The target was the C-terminal domain-containing protein of the chromosomal replication initiator DnaA from Sphingobacterium, or possibly one domain of that protein. Its binding site lay on helices, where hydrophobic and aromatic side chains sat among acidic and basic ones.

Target sequence: MTKQQIIAKVAEVLGFSVDELLTKGRKTDVVYARYITMSILRVEGFSDNDIADVFTQWTLNNIANHCREVFDSLISYNRKFKDMYLKAAKAVEDLDDEIQNEKKSA

The binder was a 116-residue nanobody, numbered here sequentially rather than by an antibody scheme.

Starting sequence: EVQLVESGGGLVQPGRSLTLSCAASGFRLMYAETGWYRQAPGKQRELVAAIFVVNINYADSVKGRFTISRDNAKNSIYLQMNSLRPEDTALYYCAAKDHFRNIEYWGQGTQVTVSS

Folding the sequences together gives this model.
Amino acid sequence: MTKQQIIAKVAEVLGFSVDELLTKGRKTDVVYARYITMSILRVEGFSDNDIADVFTQWTLNNIANHCREVFDSLISYNRKFKDMYLKAAKAVEDLDDEIQNEKKSA
Amino acid sequence: EVQLVESGGGLVQPGRSLTLSCAASGFRLMYAETGWYRQAPGKQRELVAAIFVVNINYADSVKGRFTISRDNAKNSIYLQMNSLRPEDTALYYCAAKDHFRNIEYWGQGTQVTVSS
Repeated sequence: MTKQQIIAKVAEVLGFSVDELLTKGRKTDVVYARYITMSILRVEGFSDNDIADVFTQWTLNNIANHCREVFDSLISYNRKFKDMYLKAAKAVEDLDDEIQNEKKSA
Repeated sequence: EVQLVESGGGLVQPGRSLTLSCAASGFRLMYAETGWYRQAPGKQRELVAAIFVVNINYADSVKGRFTISRDNAKNSIYLQMNSLRPEDTALYYCAAKDHFRNIEYWGQGTQVTVSS
């Protein structure tokens, strides 16, 4: 899966446009979705540099440090955030399963 | 069928290092809450280290000496154990909680013995 496929799926399932995720904004749910997207990209094996190449309004240092710390805090205590993460992560896993199943259908 | 298979245990001298491996089959570790637990004879099983998403937690007794890592391509987690002490002697278990299915999986364990 590409970064673009992951970002698009997370945006779709959480109810935002890709542009909303990639542009700085103050709405709590968009901010949550952004941290979730960055974390899923890391789980999928993308580096902080790879993430910074797409999230161009954030510095590499911010992505590598602050964004990780905020995710760690929210995932530990915020039920809404955890529910949003699990929904997005499941959707990404399902997309990868669809891709793998299409390869098997030959 | 889901399986977790630990390896890498053994007998080592104090101060030495070991790397434990846990290979998973039948599900993806990358989104699971996964980690290492240990049980010494006559004691309760205790958490050693765990990964959930990017959050890593260590037991206080192993901080700075043990490092947990995950290799998504090999669907495996690892425990690098440095500066081993006799009190680290235990049966080490790999475990994974699949939050999507609300199921916990456990391996059979690998013995680590630290002795002169």

Every structure and binding outcome described here was computed, not measured.

## Round 1: M30→K

The substitution M30→K changed a binder methionine in CDR1 that rested against target V43 and E44. Versus the starting design, the variant was predicted to be a far stronger binder, and it became the current lead. K30 still touched V43 and formed a salt bridge with E44. Lysine probably suited both neighbours, offering a hydrocarbon stem and a positive tip.

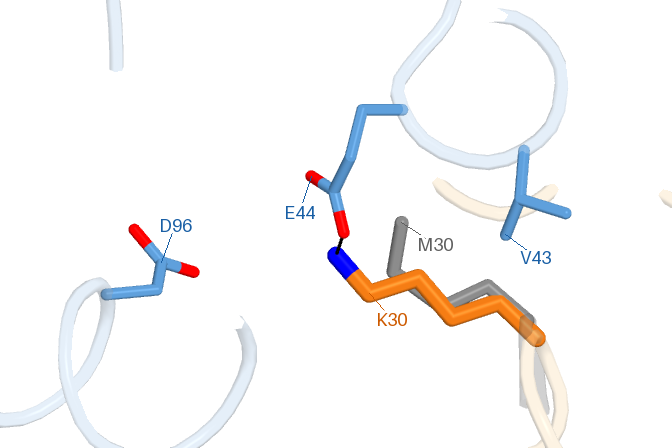
M30→K, with the old side chain gray, the new one orange, and target V43, E44 and D96 blue. Only one of the repeated predictions is pictured each time, with dashes for its possible hydrogen bonds; a bond that most other predictions lack is treated as absent in the text.

## Round 2: R28→Y and N55→H

Binder R28, in CDR1, formed salt bridges with target E93, D96 and D97, while N55, in CDR2, touched target D72. Together, R28→Y and N55→H were predicted to lower affinity sharply. The variant could not be placed reliably. Lost charge pairing was a plausible cause, but the substitutions were not tested separately.

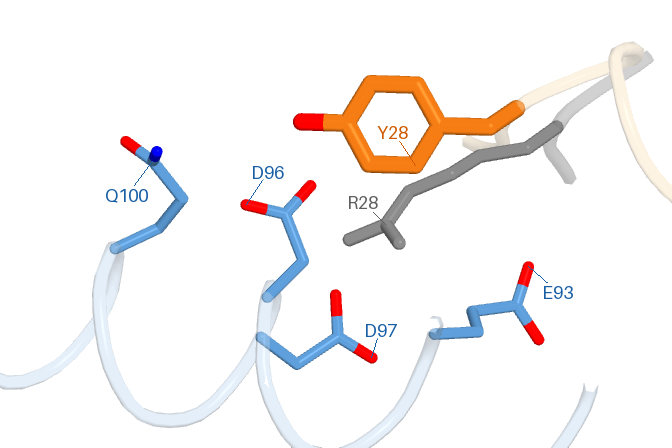
R28→Y beside target E93, D96, D97 and Q100.

## Round 3: V53→G

V53→G removed a CDR2 side chain lying against target V43, F71 and Y85. This variant of the current lead was modelled as a weaker binder. Glycine only grazed V43, suggesting that valine had supplied useful hydrophobic packing.

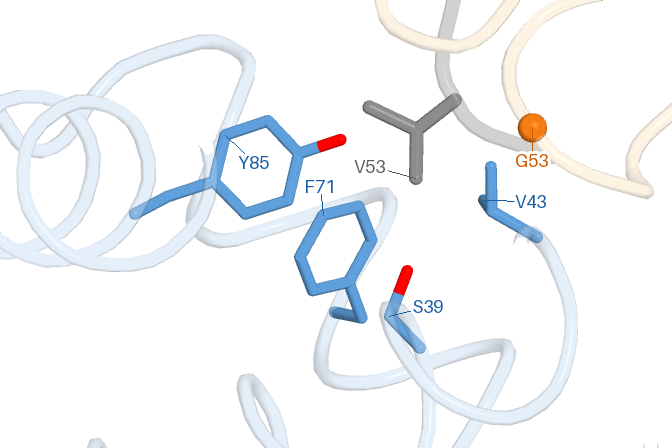
V53→G beside target S39, V43, F71 and Y85.

## Round 4: F100→Y

F100→Y added a hydroxyl to a CDR3 ring that contacted target L86, A89 and K90. The variant was expected to bind worse than the current lead. Tyrosine kept L86 and K90 but lost A89, perhaps because accommodating the polar group shifted the ring.

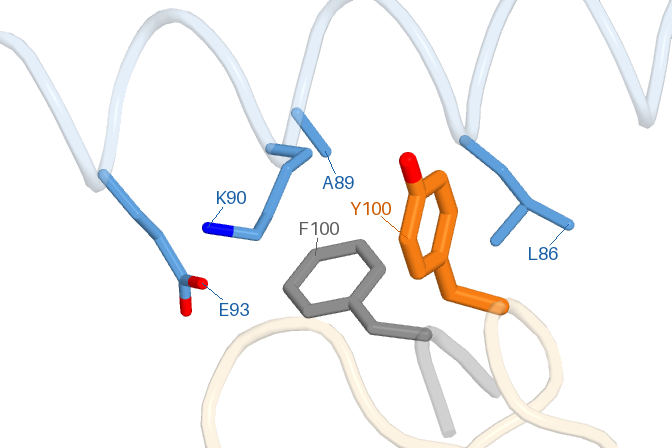
F100→Y beside target L86, A89, K90 and E93.

## Round 5: F52→L

F52→L replaced a CDR2 ring that leaned on target I75. Predicted affinity was far lower than for the current lead. No dependable binding arrangement emerged, so it could only be inferred that leucine lacked the necessary size or flat shape.

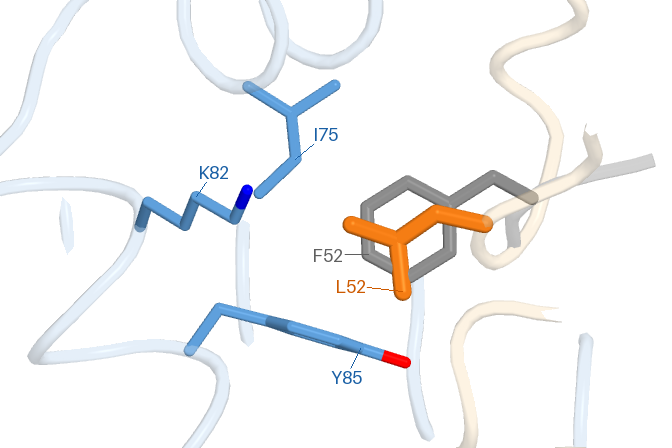
F52→L beside target I75, K82 and Y85.

## Round 6: K30→H

Binder K30 touched target V43 and paired with E44. With K30→H applied, binding was expected to weaken greatly. The complex was too uncertain to interpret, but histidine, shorter and mostly uncharged, would probably replace that salt bridge poorly.

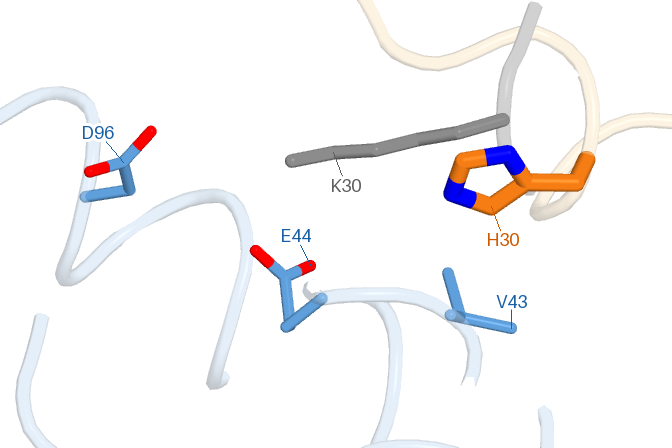
K30→H beside target V43, E44 and D96.

## Round 7: K30→L and N55→H

K30→L replaced the same partner of target V43 and E44, while N55→H changed the residue against target D72. Versus the current lead, this was predicted to be a much weaker binder. Its placement was unresolved. Leucine cannot form a salt bridge, although H55 may also have contributed.

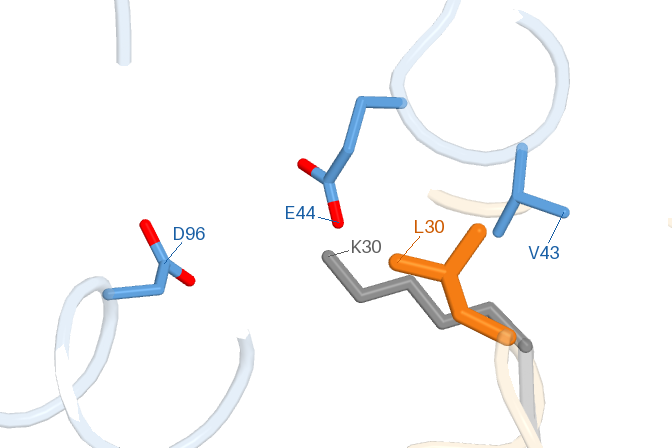
K30→L beside target V43, E44 and D96.

## Round 8: Y31→H and F100→A

Binder Y31, in CDR1, contacted target I40, V43 and A89 and hydrogen-bonded to E44, while binder F100 covered target L86, A89 and K90. The combination of Y31→H and F100→A was predicted to enhance affinity and became the current lead, retaining K30.

H31 kept tyrosine's contacts, reached target E93 and Y85, and hydrogen-bonded to the latter. A100 merely brushed K90. Elsewhere, binder E33 gained a salt bridge with target K82, while framework N72 lost a hydrogen bond to the backbone of target V43. The compact histidine may have fitted more closely, but this round alone could not apportion credit.

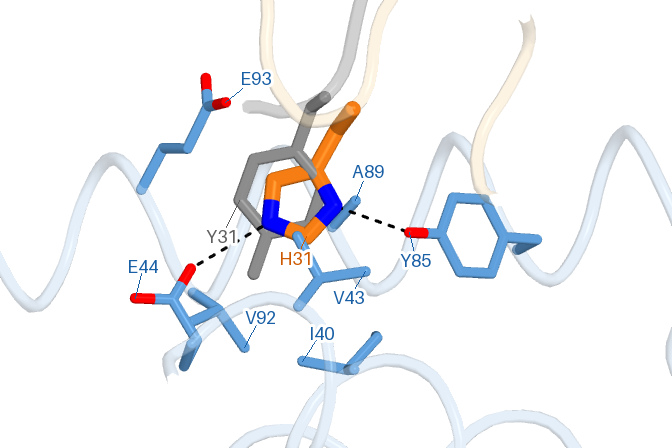
Y31→H among target I40, V43, E44, Y85, A89 and E93.

## Round 9: R28→I and N55→Q

Binder R28 lay against target E93 and paired with D96 and D97, whereas binder N55 now only skimmed target D72, I75 and S76. With R28→I and N55→Q, the variant was modelled as a weaker binder than the current lead. Q55 contacted S76, but I28 scarcely reached E93. The missing salt bridges offered a likely explanation, though neither substitution was isolated.

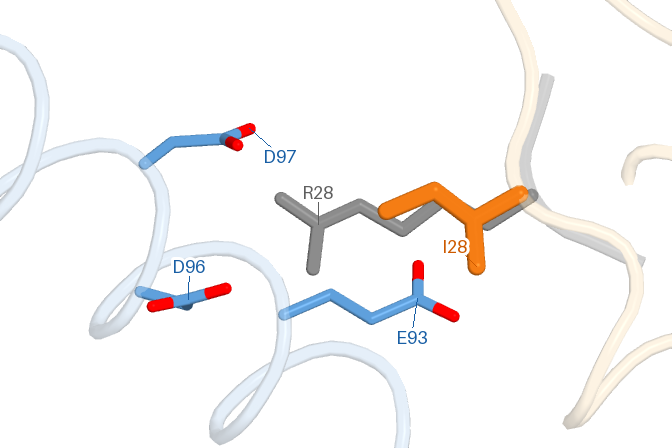
R28→I beside target E93, D96 and D97.

## Round 10: V54→I

V54→I lengthened a CDR2 side chain touching target F71 and D72. The variant was predicted to bind better than the current lead and replaced it. I54 kept both contacts and reached target R68, while binder N55 gained a hydrogen bond to D72. The extra carbon probably filled available space and may have helped position its neighbour.

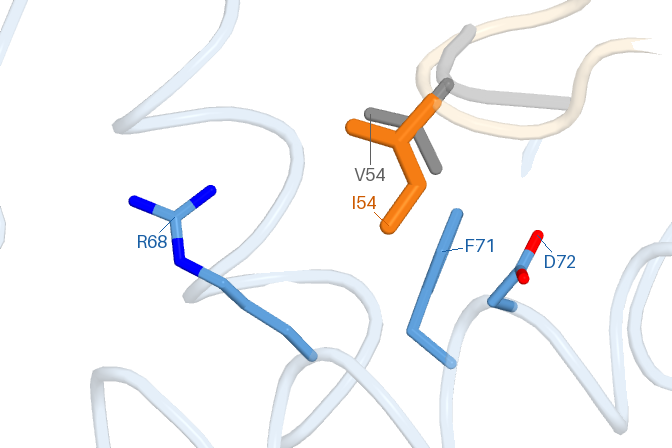
V54→I beside target R68, F71 and D72.

## Round 11: H31→Y

H31→Y restored tyrosine where histidine contacted target I40, V43, Y85, A89 and E93 and hydrogen-bonded to E44 and Y85. Computed affinity fell far below that of the current lead. Tyrosine lost Y85 and E93, and the salt bridge from binder E33 to target K82 disappeared. Because A100 stayed, this comparison isolated the benefit of histidine, probably due to its smaller ring with two hydrogen-bonding nitrogens.

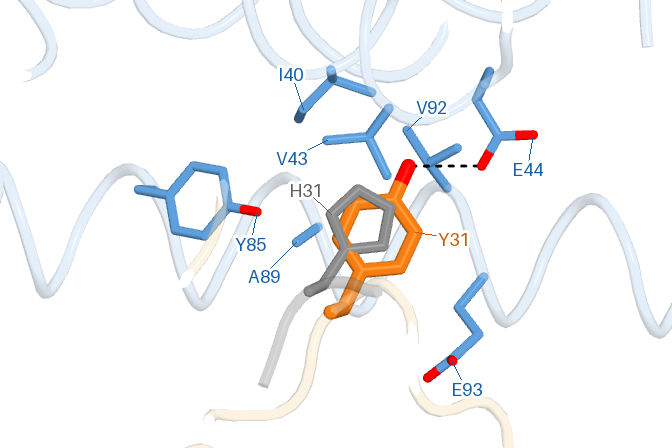
H31→Y among target I40, V43, E44, Y85, A89 and E93.

## Round 12: V53→G

V53→G was tried on the updated lead, where valine touched target F71 and Y85. With this substitution, binding was expected to weaken. Glycine made only glancing contact, binder H31 lost its packing against Y85, and I54 lost target R68. Valine therefore seemed to support neighbouring contacts as well as its own.

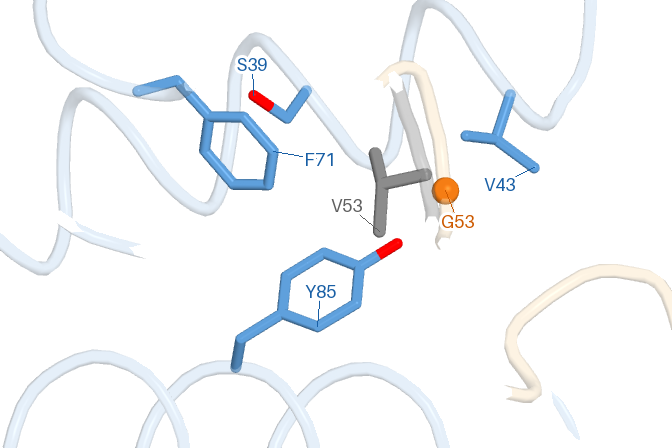
V53→G beside target S39, V43, F71 and Y85.

## Round 13: F52→T

F52→T replaced a ring that now spanned target I75, K82, Y85 and L86. Versus the current lead, the variant was predicted to be a far weaker binder. It had no trustworthy placement, but small, polar threonine presumably could not cover that broad surface.

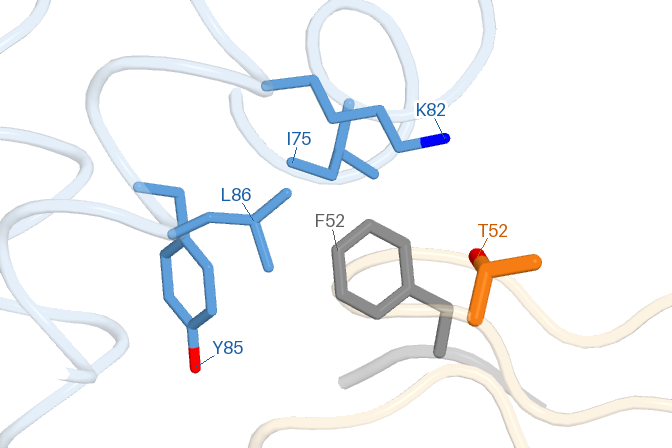
F52→T, laid onto the earlier design's pose, beside target I75, K82, Y85 and L86.

## Round 14: N55→S

Binder N55 hydrogen-bonded to target D72 and touched I75. N55→S was predicted to reduce affinity greatly. Serine kept the hydrogen bond but lost I75. Its shorter reach may have mattered, although this small contact change did not explain so large a drop.

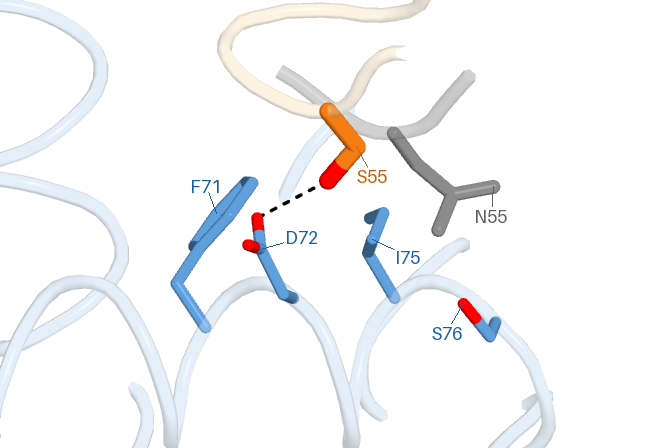
N55→S beside target F71, D72, I75 and S76.

## Round 15: V53→Y

V53→Y put an aromatic ring where valine met target F71 and Y85. This variant of the current lead was modelled as a much weaker binder. Its contacts could not be assigned reliably. Considered alongside glycine, tyrosine suggested a space that needed filling but had little room to spare.

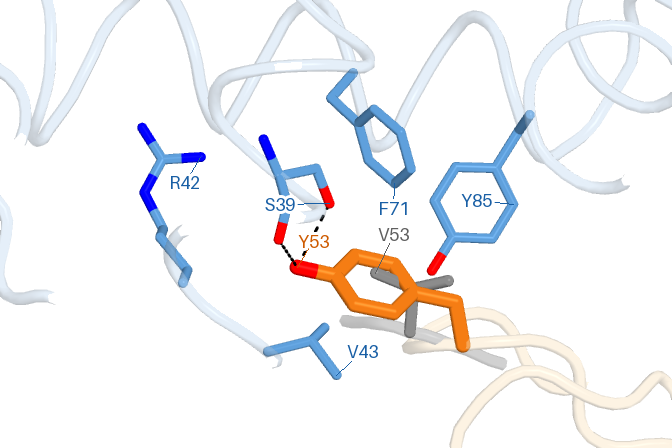
V53→Y beside target S39, R42, V43, F71 and Y85.

## Round 16: R28→A

R28→A trimmed the arginine that touched target E93 and paired with D96 and D97. The variant was expected to bind far worse than the current lead. No convincing complex emerged, but this single substitution supported the inference that the acidic patch favored a long, positive side chain.

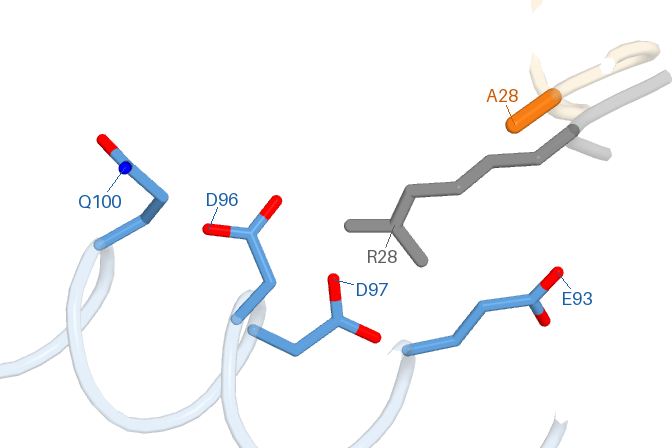
R28→A beside target E93, D96, D97 and Q100.

## The final design

The best design was the lead from round 10, carrying M30→K, Y31→H, V54→I and F100→A. It was predicted to bind far better than the start, with moderate confidence in its modelled interface.

Final sequence: EVQLVESGGGLVQPGRSLTLSCAASGFRLKHAETGWYRQAPGKQRELVAAIFVININYADSVKGRFTISRDNAKNSIYLQMNSLRPEDTALYYCAAKDHARNIEYWGQGTQVTVSS

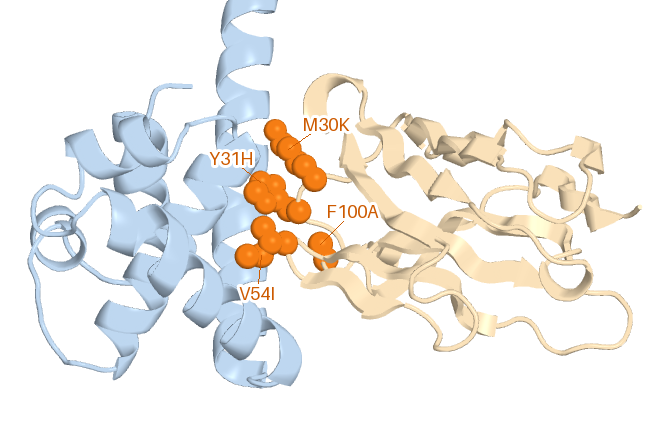
The final complex, with the target pale blue, the binder pale orange, and side chains differing from the start as orange spheres.

## What the target favors

In CDR1, the predictions favored long, positive side chains facing acids: R28 against target D96 and D97, and K30 against target E44. They preferred histidine to tyrosine at binder position 31, where it hydrogen-bonded to target E44 and Y85.

In CDR2, they favored carefully sized hydrophobic residues: aromatic F52 across target I75, K82, Y85 and L86, compact V53 against F71 and Y85, and I54 reaching R68. Beside these, binder N55 combined a hydrogen bond to target D72 with contact to I75. In CDR3, the best design needed no ring at position 100, although alanine was never tested alone.

The predictions argued against removing the positive charge at binder positions 28 or 30, shrinking 52 or 55, placing glycine at 53, or using tyrosine at 31, 53 or 100.